Student: Which surface of the target does this minibinder cover?

Tutor: A mostly helical face of adenine phosphoribosyltransferase from Halobacteria, together with neighboring loops. Two binder helices lie across it. Every structure, gain, loss and tie we discuss is a computational estimate, not a measurement.

Student: The target sequence is: MQRLRQSVHDAPVVERDGYRYLVHPVSNGIPTLDPRLMREVVNGLLRLVDFEDADVIVTPVTMGVHVATALSLTTDVPLVVIRSREYGFDDEVPFEHPDGQYYLNDVTAGDRVVVVDDLVNTGQSIAAVVEALDDVGAELLDVACVLRRVDSRDDLAAVDVKRLLDVAVTDDGVEIVDE

The starting binder, our first parent sequence, is: MLRKADLSEEQREEFRRALRKAVRMLGDAQERGDDEKQDRLFRVIRELYRIYRAPETDASFEELVELFERRAEAAAQ

Computed backbone of the complex, before any changes:
Amino acid sequence: MQRLRQSVHDAPVVERDGYRYLVHPVSNGIPTLDPRLMREVVNGLLRLVDFEDADVIVTPVTMGVHVATALSLTTDVPLVVIRSREYGFDDEVPFEHPDGQYYLNDVTAGDRVVVVDDLVNTGQSIAAVVEALDDVGAELLDVACVLRRVDSRDDLAAVDVKRLLDVAVTDDGVEIVDE
Amino acid sequence: MLRKADLSEEQREEFRRALRKAVRMLGDAQERGDDEKQDRLFRVIRELYRIYRAPETDASFEELVELFERRAEAAAQ
Repeated sequence: MQRLRQSVHDAPVVERDGYRYLVHPVSNGIPTLDPRLMREVVNGLLRLVDFEDADVIVTPVTMGVHVATALSLTTDVPLVVIRSREYGFDDEVPFEHPDGQYYLNDVTAGDRVVVVDDLVNTGQSIAAVVEALDDVGAELLDVACVLRRVDSRDDLAAVDVKRLLDVAVTDDGVEIVDE
Repeated sequence: MLRKADLSEEQREEFRRALRKAVRMLGDAQERGDDEKQDRLFRVIRELYRIYRAPETDASFEELVELFERRAEAAAQ
């Protein structure tokens, strides 16, 4: 994971409304997303997660779509993107998400799901997604992300999240946290 | 839905065995920082998933799984 580790060390940090956010190629496309970096990330996730039984990969908008699409193309598992925009389809399912109302489409009861995201912080986003999938009768196989931010974690997520690196945002930048 | 539902449990187990072997070799190459081996093993894993989800008509599934297992072994050397 040499490229991913270096990209984390080099990641800019932006402060908005008293909160510090890392900006990373895999999430933001900033700095430029090198295809060798994305390949390394995909290879790491292929080690963490078995996609053999998956009917669908699910990712919430927006920043996880890059890695989820790469996984979909690699594994030939279809991709569903949860939207923050209502389209009004008959089977569209609204649900509460920390960033507002989100909308689930094209997942049906009995679907076996792998949830993929780029970064998990408090786990509140993932928890909302998992609850919405359970409500429609889907079976959760696994949850994975690229980076887990551990410096602001609360006791909110009951879901075990596989990840490539644990990271912390400090006054000096982004650091990798060895577990 | 995808064609994996057409596979027997024995075929699924053979795929699983081959996939996990290739993934283990990928992990070893990744730990050594060997980009060329990683690239070759990535392609093998992608092809294994492809035949699993949409088996080709010209060769038996088991023969294709064995072919890509041999390619993983070659890629790891």

One mutant changes glutamate 31 to glutamine and arginine 50 to glutamate. Glu31, on the binder's first helix, forms a salt bridge with target Arg47, while Arg50, on its second, grazes target Asp76. Is predicted binding preserved, improved or reduced?

Tutor: Greatly reduced. The mutant has no reliable placement on the target. Losing the bridge or putting an acid near Asp76 could each hurt, but their effects can't be separated.

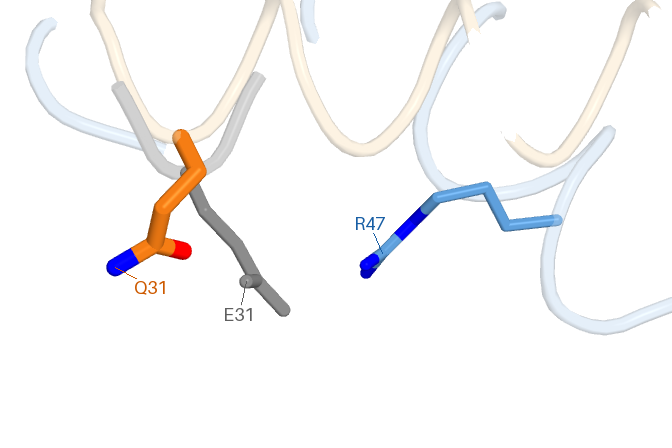
Glutamate 31 to glutamine near target Arg47, with the old side chain gray, the new one orange and target residues blue. Here and below, any dashes link polar atoms that lie close in one sampled model; some don't hold up in repeat predictions, and the text doesn't count them.

Student: Take glutamine 38 to glutamate, on the second helix. Gln38 hydrogen-bonds to target Asn43. Would this be a stronger or weaker candidate?

Tutor: Much stronger, the model suggests. Glu38 forms salt bridges with target Arg3 and Arg36, although binder Gln30 and Glu31 lose their bonds to target Arg47. A side chain of similar size, now negative, probably suits this cluster of positive charges. This becomes the parent sequence.

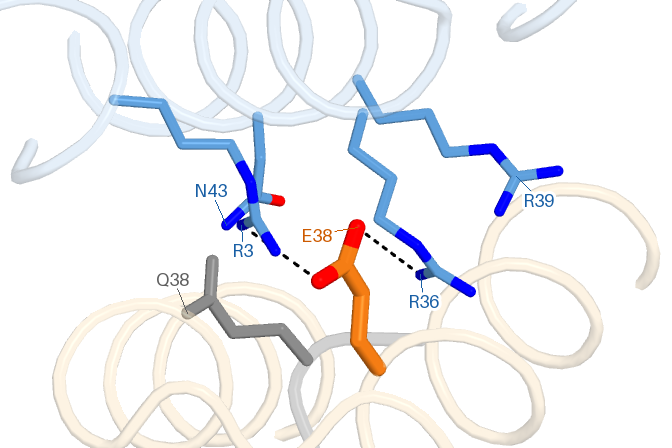
Glutamine 38 to glutamate, with target Arg3, Arg36, Arg39 and Asn43.

Student: What is the net effect of glutamate 31 to serine with glutamate 38 to lysine? Glu31 now hydrogen-bonds with the target's first residues, Met1 and Gln2, and Glu38 holds those arginines.

Tutor: A large predicted loss, with no dependable binding arrangement. Lysine would plausibly be repelled by the arginines, though the serine may contribute too.

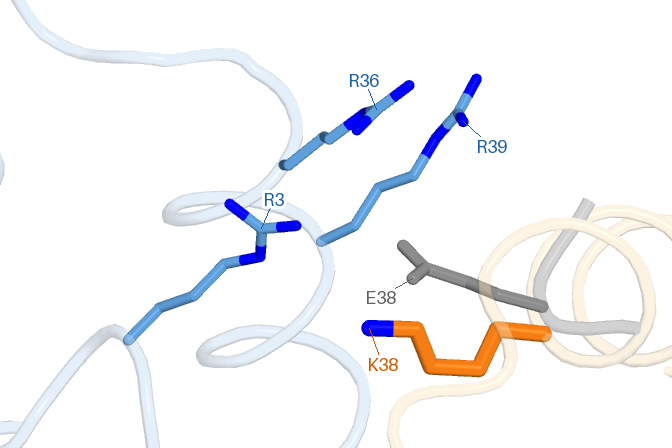
Glutamate 38 to lysine, with target Arg3, Arg36 and Arg39.

Student: Gly27, on the binder's first helix, just brushes target Asn43. So if I introduce glycine 27 to leucine, does binding go down?

Tutor: Yes, it is predicted to drop sharply. Leucine rests against target Asn43 and Arg47, but binder Val23 loses its backbone bond to Asn43 and binder Asp35 its bridge to target Arg36. The bulk probably shifts a closely fitted helix, at a cost the new contacts can't repay.

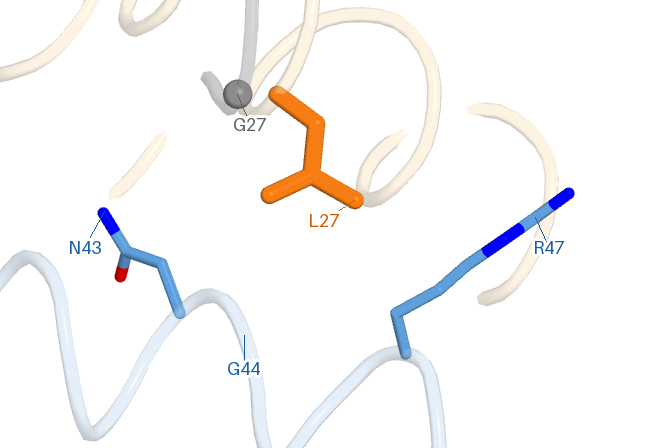
Glycine 27 to leucine, with target Asn43, Gly44 and Arg47.

Student: Is the interaction likely to be reinforced by arginine 20 to isoleucine with glutamate 38 to arginine? Arg20, on the first helix, pairs with target Asp50 and Glu52, and Glu38 with target Arg3 and Arg36.

Tutor: No, it is predicted to be badly undermined, and the complex is too uncertain to read. Both mutations remove complementary charges, and one sets arginine against arginines, so either could be responsible.

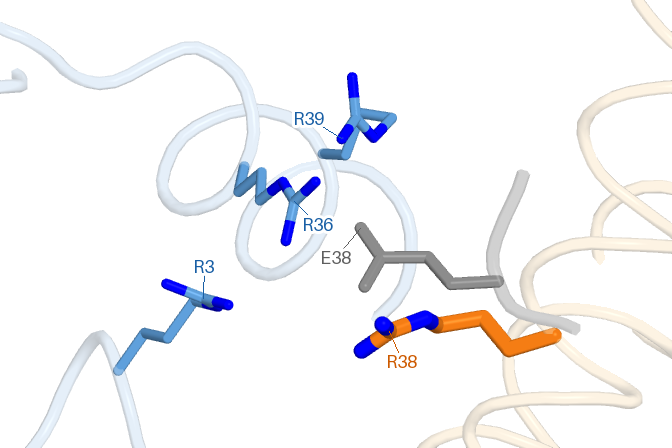
Glutamate 38 to arginine, with target Arg3, Arg36 and Arg39.

Student: Phe42, on the binder's second helix, lies against target Arg39 and Thr74. How does binding respond to phenylalanine 42 to asparagine?

Tutor: It is reduced in the prediction. Asparagine hardly reaches Arg39 and gives up Thr74. A small polar group presumably can't replace the broad nonpolar face of the ring.

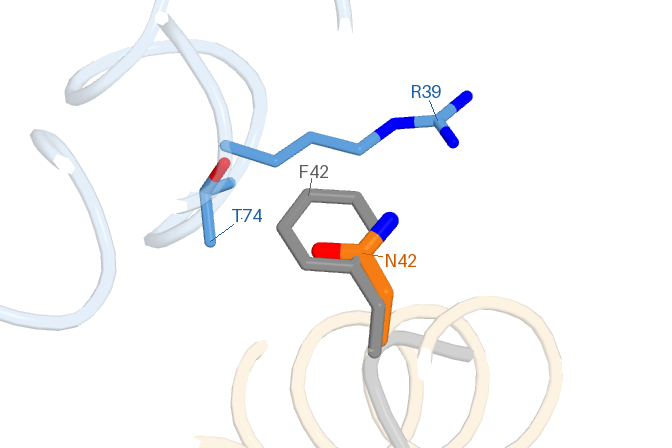
Phenylalanine 42 to asparagine, with target Arg39 and Thr74.

Student: Further along that helix, Tyr49 nestles among target Leu46, Glu52 and Thr75. Does tyrosine 49 to phenylalanine make a stronger or weaker candidate?

Tutor: Stronger, by the prediction, and we carry it forward. The ring keeps the same neighbors, so the contacts don't explain the gain. Perhaps the hydroxyl was costly to bury in a partly nonpolar site.

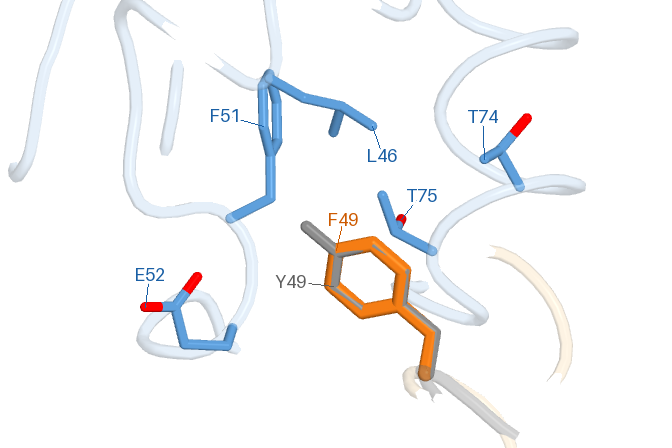
Tyrosine 49 to phenylalanine, with target Leu46, Phe51, Glu52, Thr74 and Thr75.

Student: What is the net effect of arginine 3 to histidine with arginine 16 to histidine? The binder's Arg3, in a loop, touches the like-charged target Arg112. Its Arg16, on the first helix, bridges to target Glu52 and Asp53.

Tutor: A net loss in computed binding. His3 makes no lasting contact, and His16 touches and hydrogen-bonds to Glu52 without forming salt bridges. Histidine is shorter and mostly neutral, so it may serve this acidic patch poorly, though neither mutation is isolated.

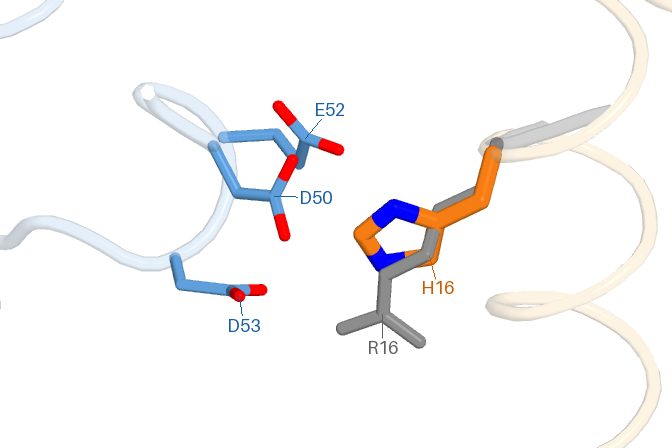
Arginine 16 to histidine, with target Asp50, Glu52 and Asp53.

Student: If I introduce glutamate 38 to isoleucine alone, where Glu38 pairs with target Arg3 and Arg36, does binding go down?

Tutor: Yes, steeply, in the model. Isoleucine leans on target Arg39, but the salt bridges vanish, as do binder Glu31's bonds to the target's first residues. This single mutation suggests that nonpolar contact can't substitute for the charge.

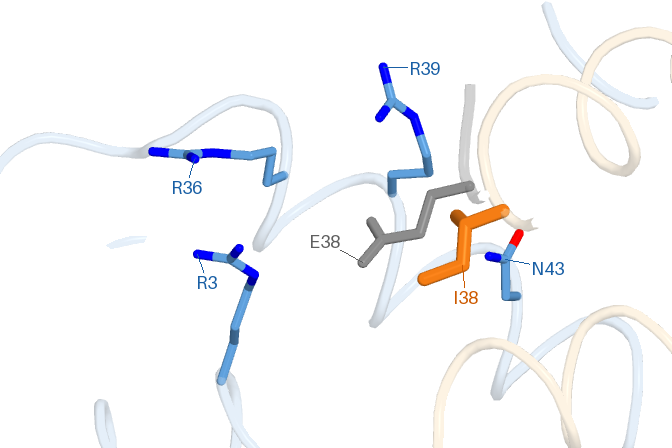
Glutamate 38 to isoleucine, with target Arg3, Arg36, Arg39 and Asn43.

Student: Would glutamate 31 to methionine with glutamate 38 to tyrosine reinforce the interaction? Glu31 bonds to the backbone of target Met1 and Gln2, and Glu38 has its arginine partners.

Tutor: No, it is expected to weaken severely, and no trustworthy docked structure emerges. That fits a need for an acid at 38, although methionine also gives up a hydrogen-bonding side chain.

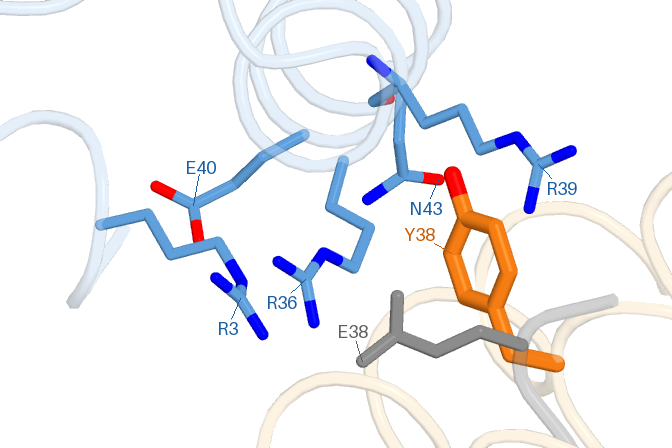
Glutamate 38 to tyrosine, with target Arg3, Arg36, Arg39, Glu40 and Asn43.

Student: Consider phenylalanine 42 to methionine with arginine 53 to lysine. Phe42 covers target Arg39 and Thr74. Arg53, on the same helix, bonds to the backbone of target Ala54 and Asp76 and lies against Asp76 and Val77. Is binding preserved, improved or reduced?

Tutor: Reduced, as modelled. Met42 retains only Thr74. Lys53 bonds to the backbone of target Glu52 and Ala54 and still touches Asp76, but loses Val77. Both replacements lack the flat groups of the originals and may fit less fully; I can't apportion the loss.

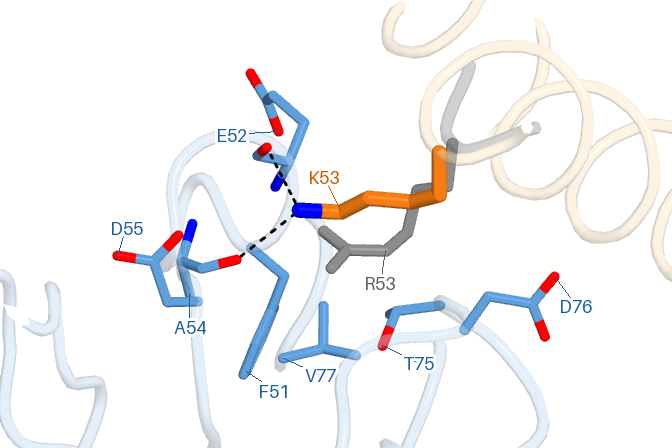
Arginine 53 to lysine, with target Phe51, Glu52, Ala54, Asp55, Thr75, Asp76 and Val77.

Student: And glutamate 31 to aspartate? Glu31 touches target Met1 and bonds to the backbone there and at Gln2. Stronger or weaker?

Tutor: Neither; the predictions are about equivalent, so Glu31 stays. The shorter acid keeps only the bond to Met1, suggesting that the other contacts add little.

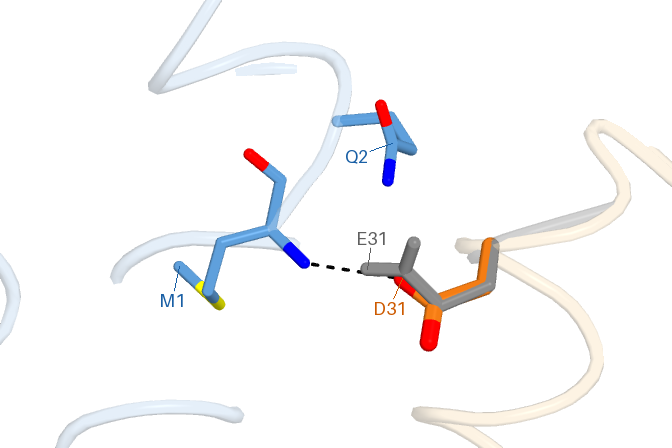
Glutamate 31 to aspartate, with target Met1 and Gln2.

Student: On the first helix, Leu19 skims target Glu52 and Arg20 pairs with target Asp50. What is the net effect of leucine 19 to phenylalanine with arginine 20 to lysine?

Tutor: A predicted gain, and both enter the parent sequence. Phe19 settles against Glu52, while binder Phe15 loses contact with it and binder Arg16 its bridge to it. Lys20 keeps the Asp50 bridge, lies along target Arg47 and bonds to the backbone of target Leu46 and Val49. The ring's coverage, the lysine's bonds or both could explain the gain.

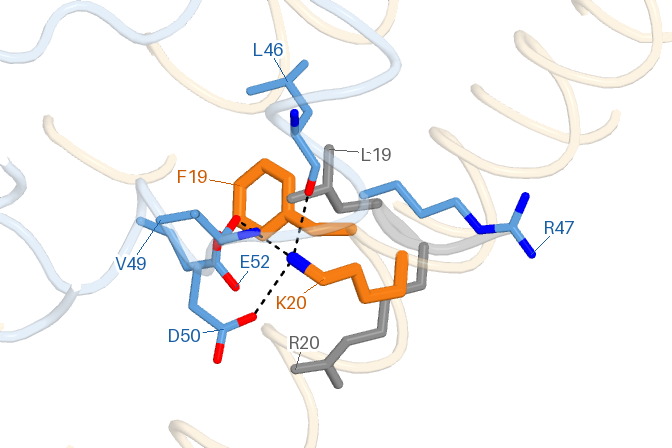
Arginine 20 to lysine and leucine 19 to phenylalanine, with target Leu46, Arg47, Val49, Asp50 and Glu52.

Student: With Phe19 against target Glu52, if I introduce phenylalanine 19 to methionine, does binding go down?

Tutor: Yes, the estimate drops. Methionine still touches Glu52, and binder Arg12 and Tyr52 even gain contacts with target Asp53, so the contacts offer no clear explanation. A rigid ring may fit better than a flexible chain.

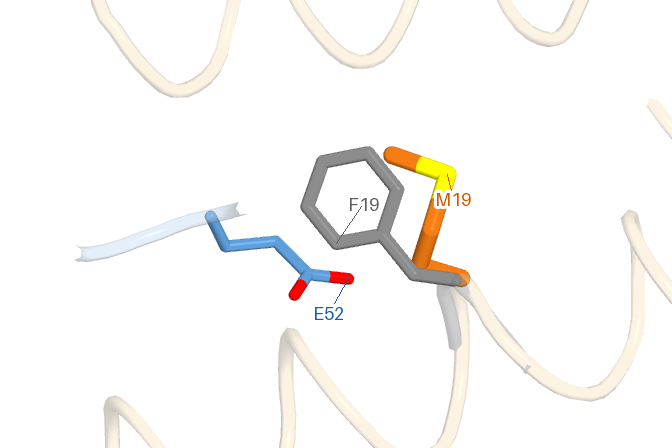
Phenylalanine 19 to methionine, with target Glu52.

Student: Val23, also on the first helix, touches target Leu46 and Arg47, and its backbone bonds to target Asn43. Is valine 23 to alanine likely to reinforce the interaction?

Tutor: Yes, the prediction favors it, and it joins the parent sequence. Alanine keeps the Asn43 bond and the Arg47 contact but no longer reaches Leu46. The gain may come from relieving crowding or from alanine's greater preference for helices.

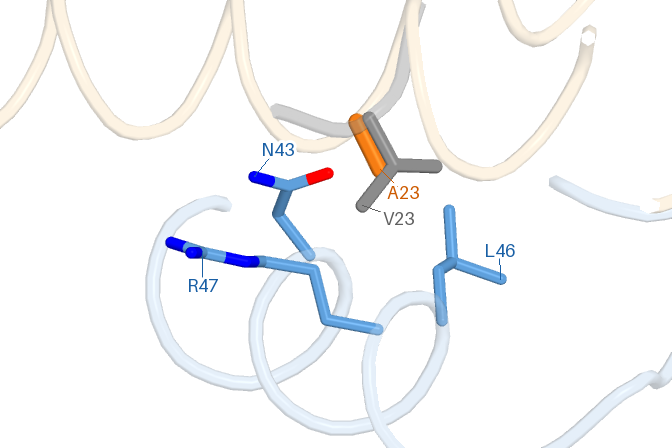
Valine 23 to alanine, with target Asn43, Leu46 and Arg47.

Student: Is binding preserved, improved or reduced by phenylalanine 19 to valine, where the ring lies against target Glu52?

Tutor: Greatly reduced, the model says. Valine makes no consistent target contact, and although binder Phe15 regains Glu52, binder Arg16 no longer rests on target Asp50. Valine is probably too short, and with the methionine result this argues for the ring itself.

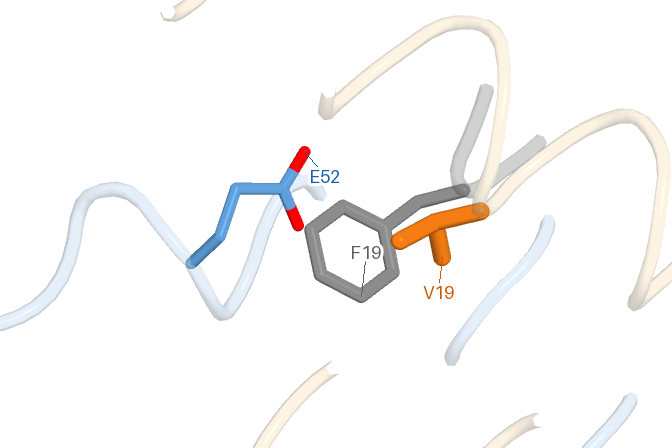
Phenylalanine 19 to valine, with target Glu52.

Student: Which design comes out best overall?

Tutor: The one carrying Phe19, Lys20, Ala23, Glu38 and Phe49. It has a confidently modelled interface and is predicted to bind far better than the starting design.

Its sequence is: MLRKADLSEEQREEFRRAFKKAARMLGDAQERGDDEKEDRLFRVIRELFRIYRAPETDASFEELVELFERRAEAAAQ

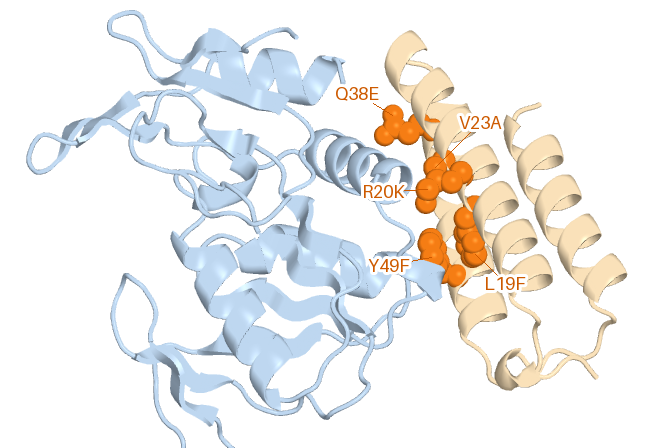
The final complex, with the target pale blue, the binder pale orange and side chains that differ from the start as orange spheres.

Student: So what does this target want from a binder?

Tutor: The predictions favor matching its oppositely charged patches. Target Arg3, Arg36 and Arg39 are met by binder Asp35, Asp39 and, with the clearest evidence, Glu38. Target Asp50 and Asp53 are met by binder Lys20 and Arg16, while binder Arg53 holds the backbone at target Ala54 and Asp76, though these basic residues are only changed alongside others.

They also favor phenylalanine at binder positions 19, 42 and 49, covering target Glu52, Arg39, Thr74, Leu46 and Thr75, and small residues at 23 and 27, where the helix passes target Asn43 and Arg47. Either acid serves at 31. They advise against losing the negative charge at 38, adding bulk at 27, or giving up the rings at 19 and 42.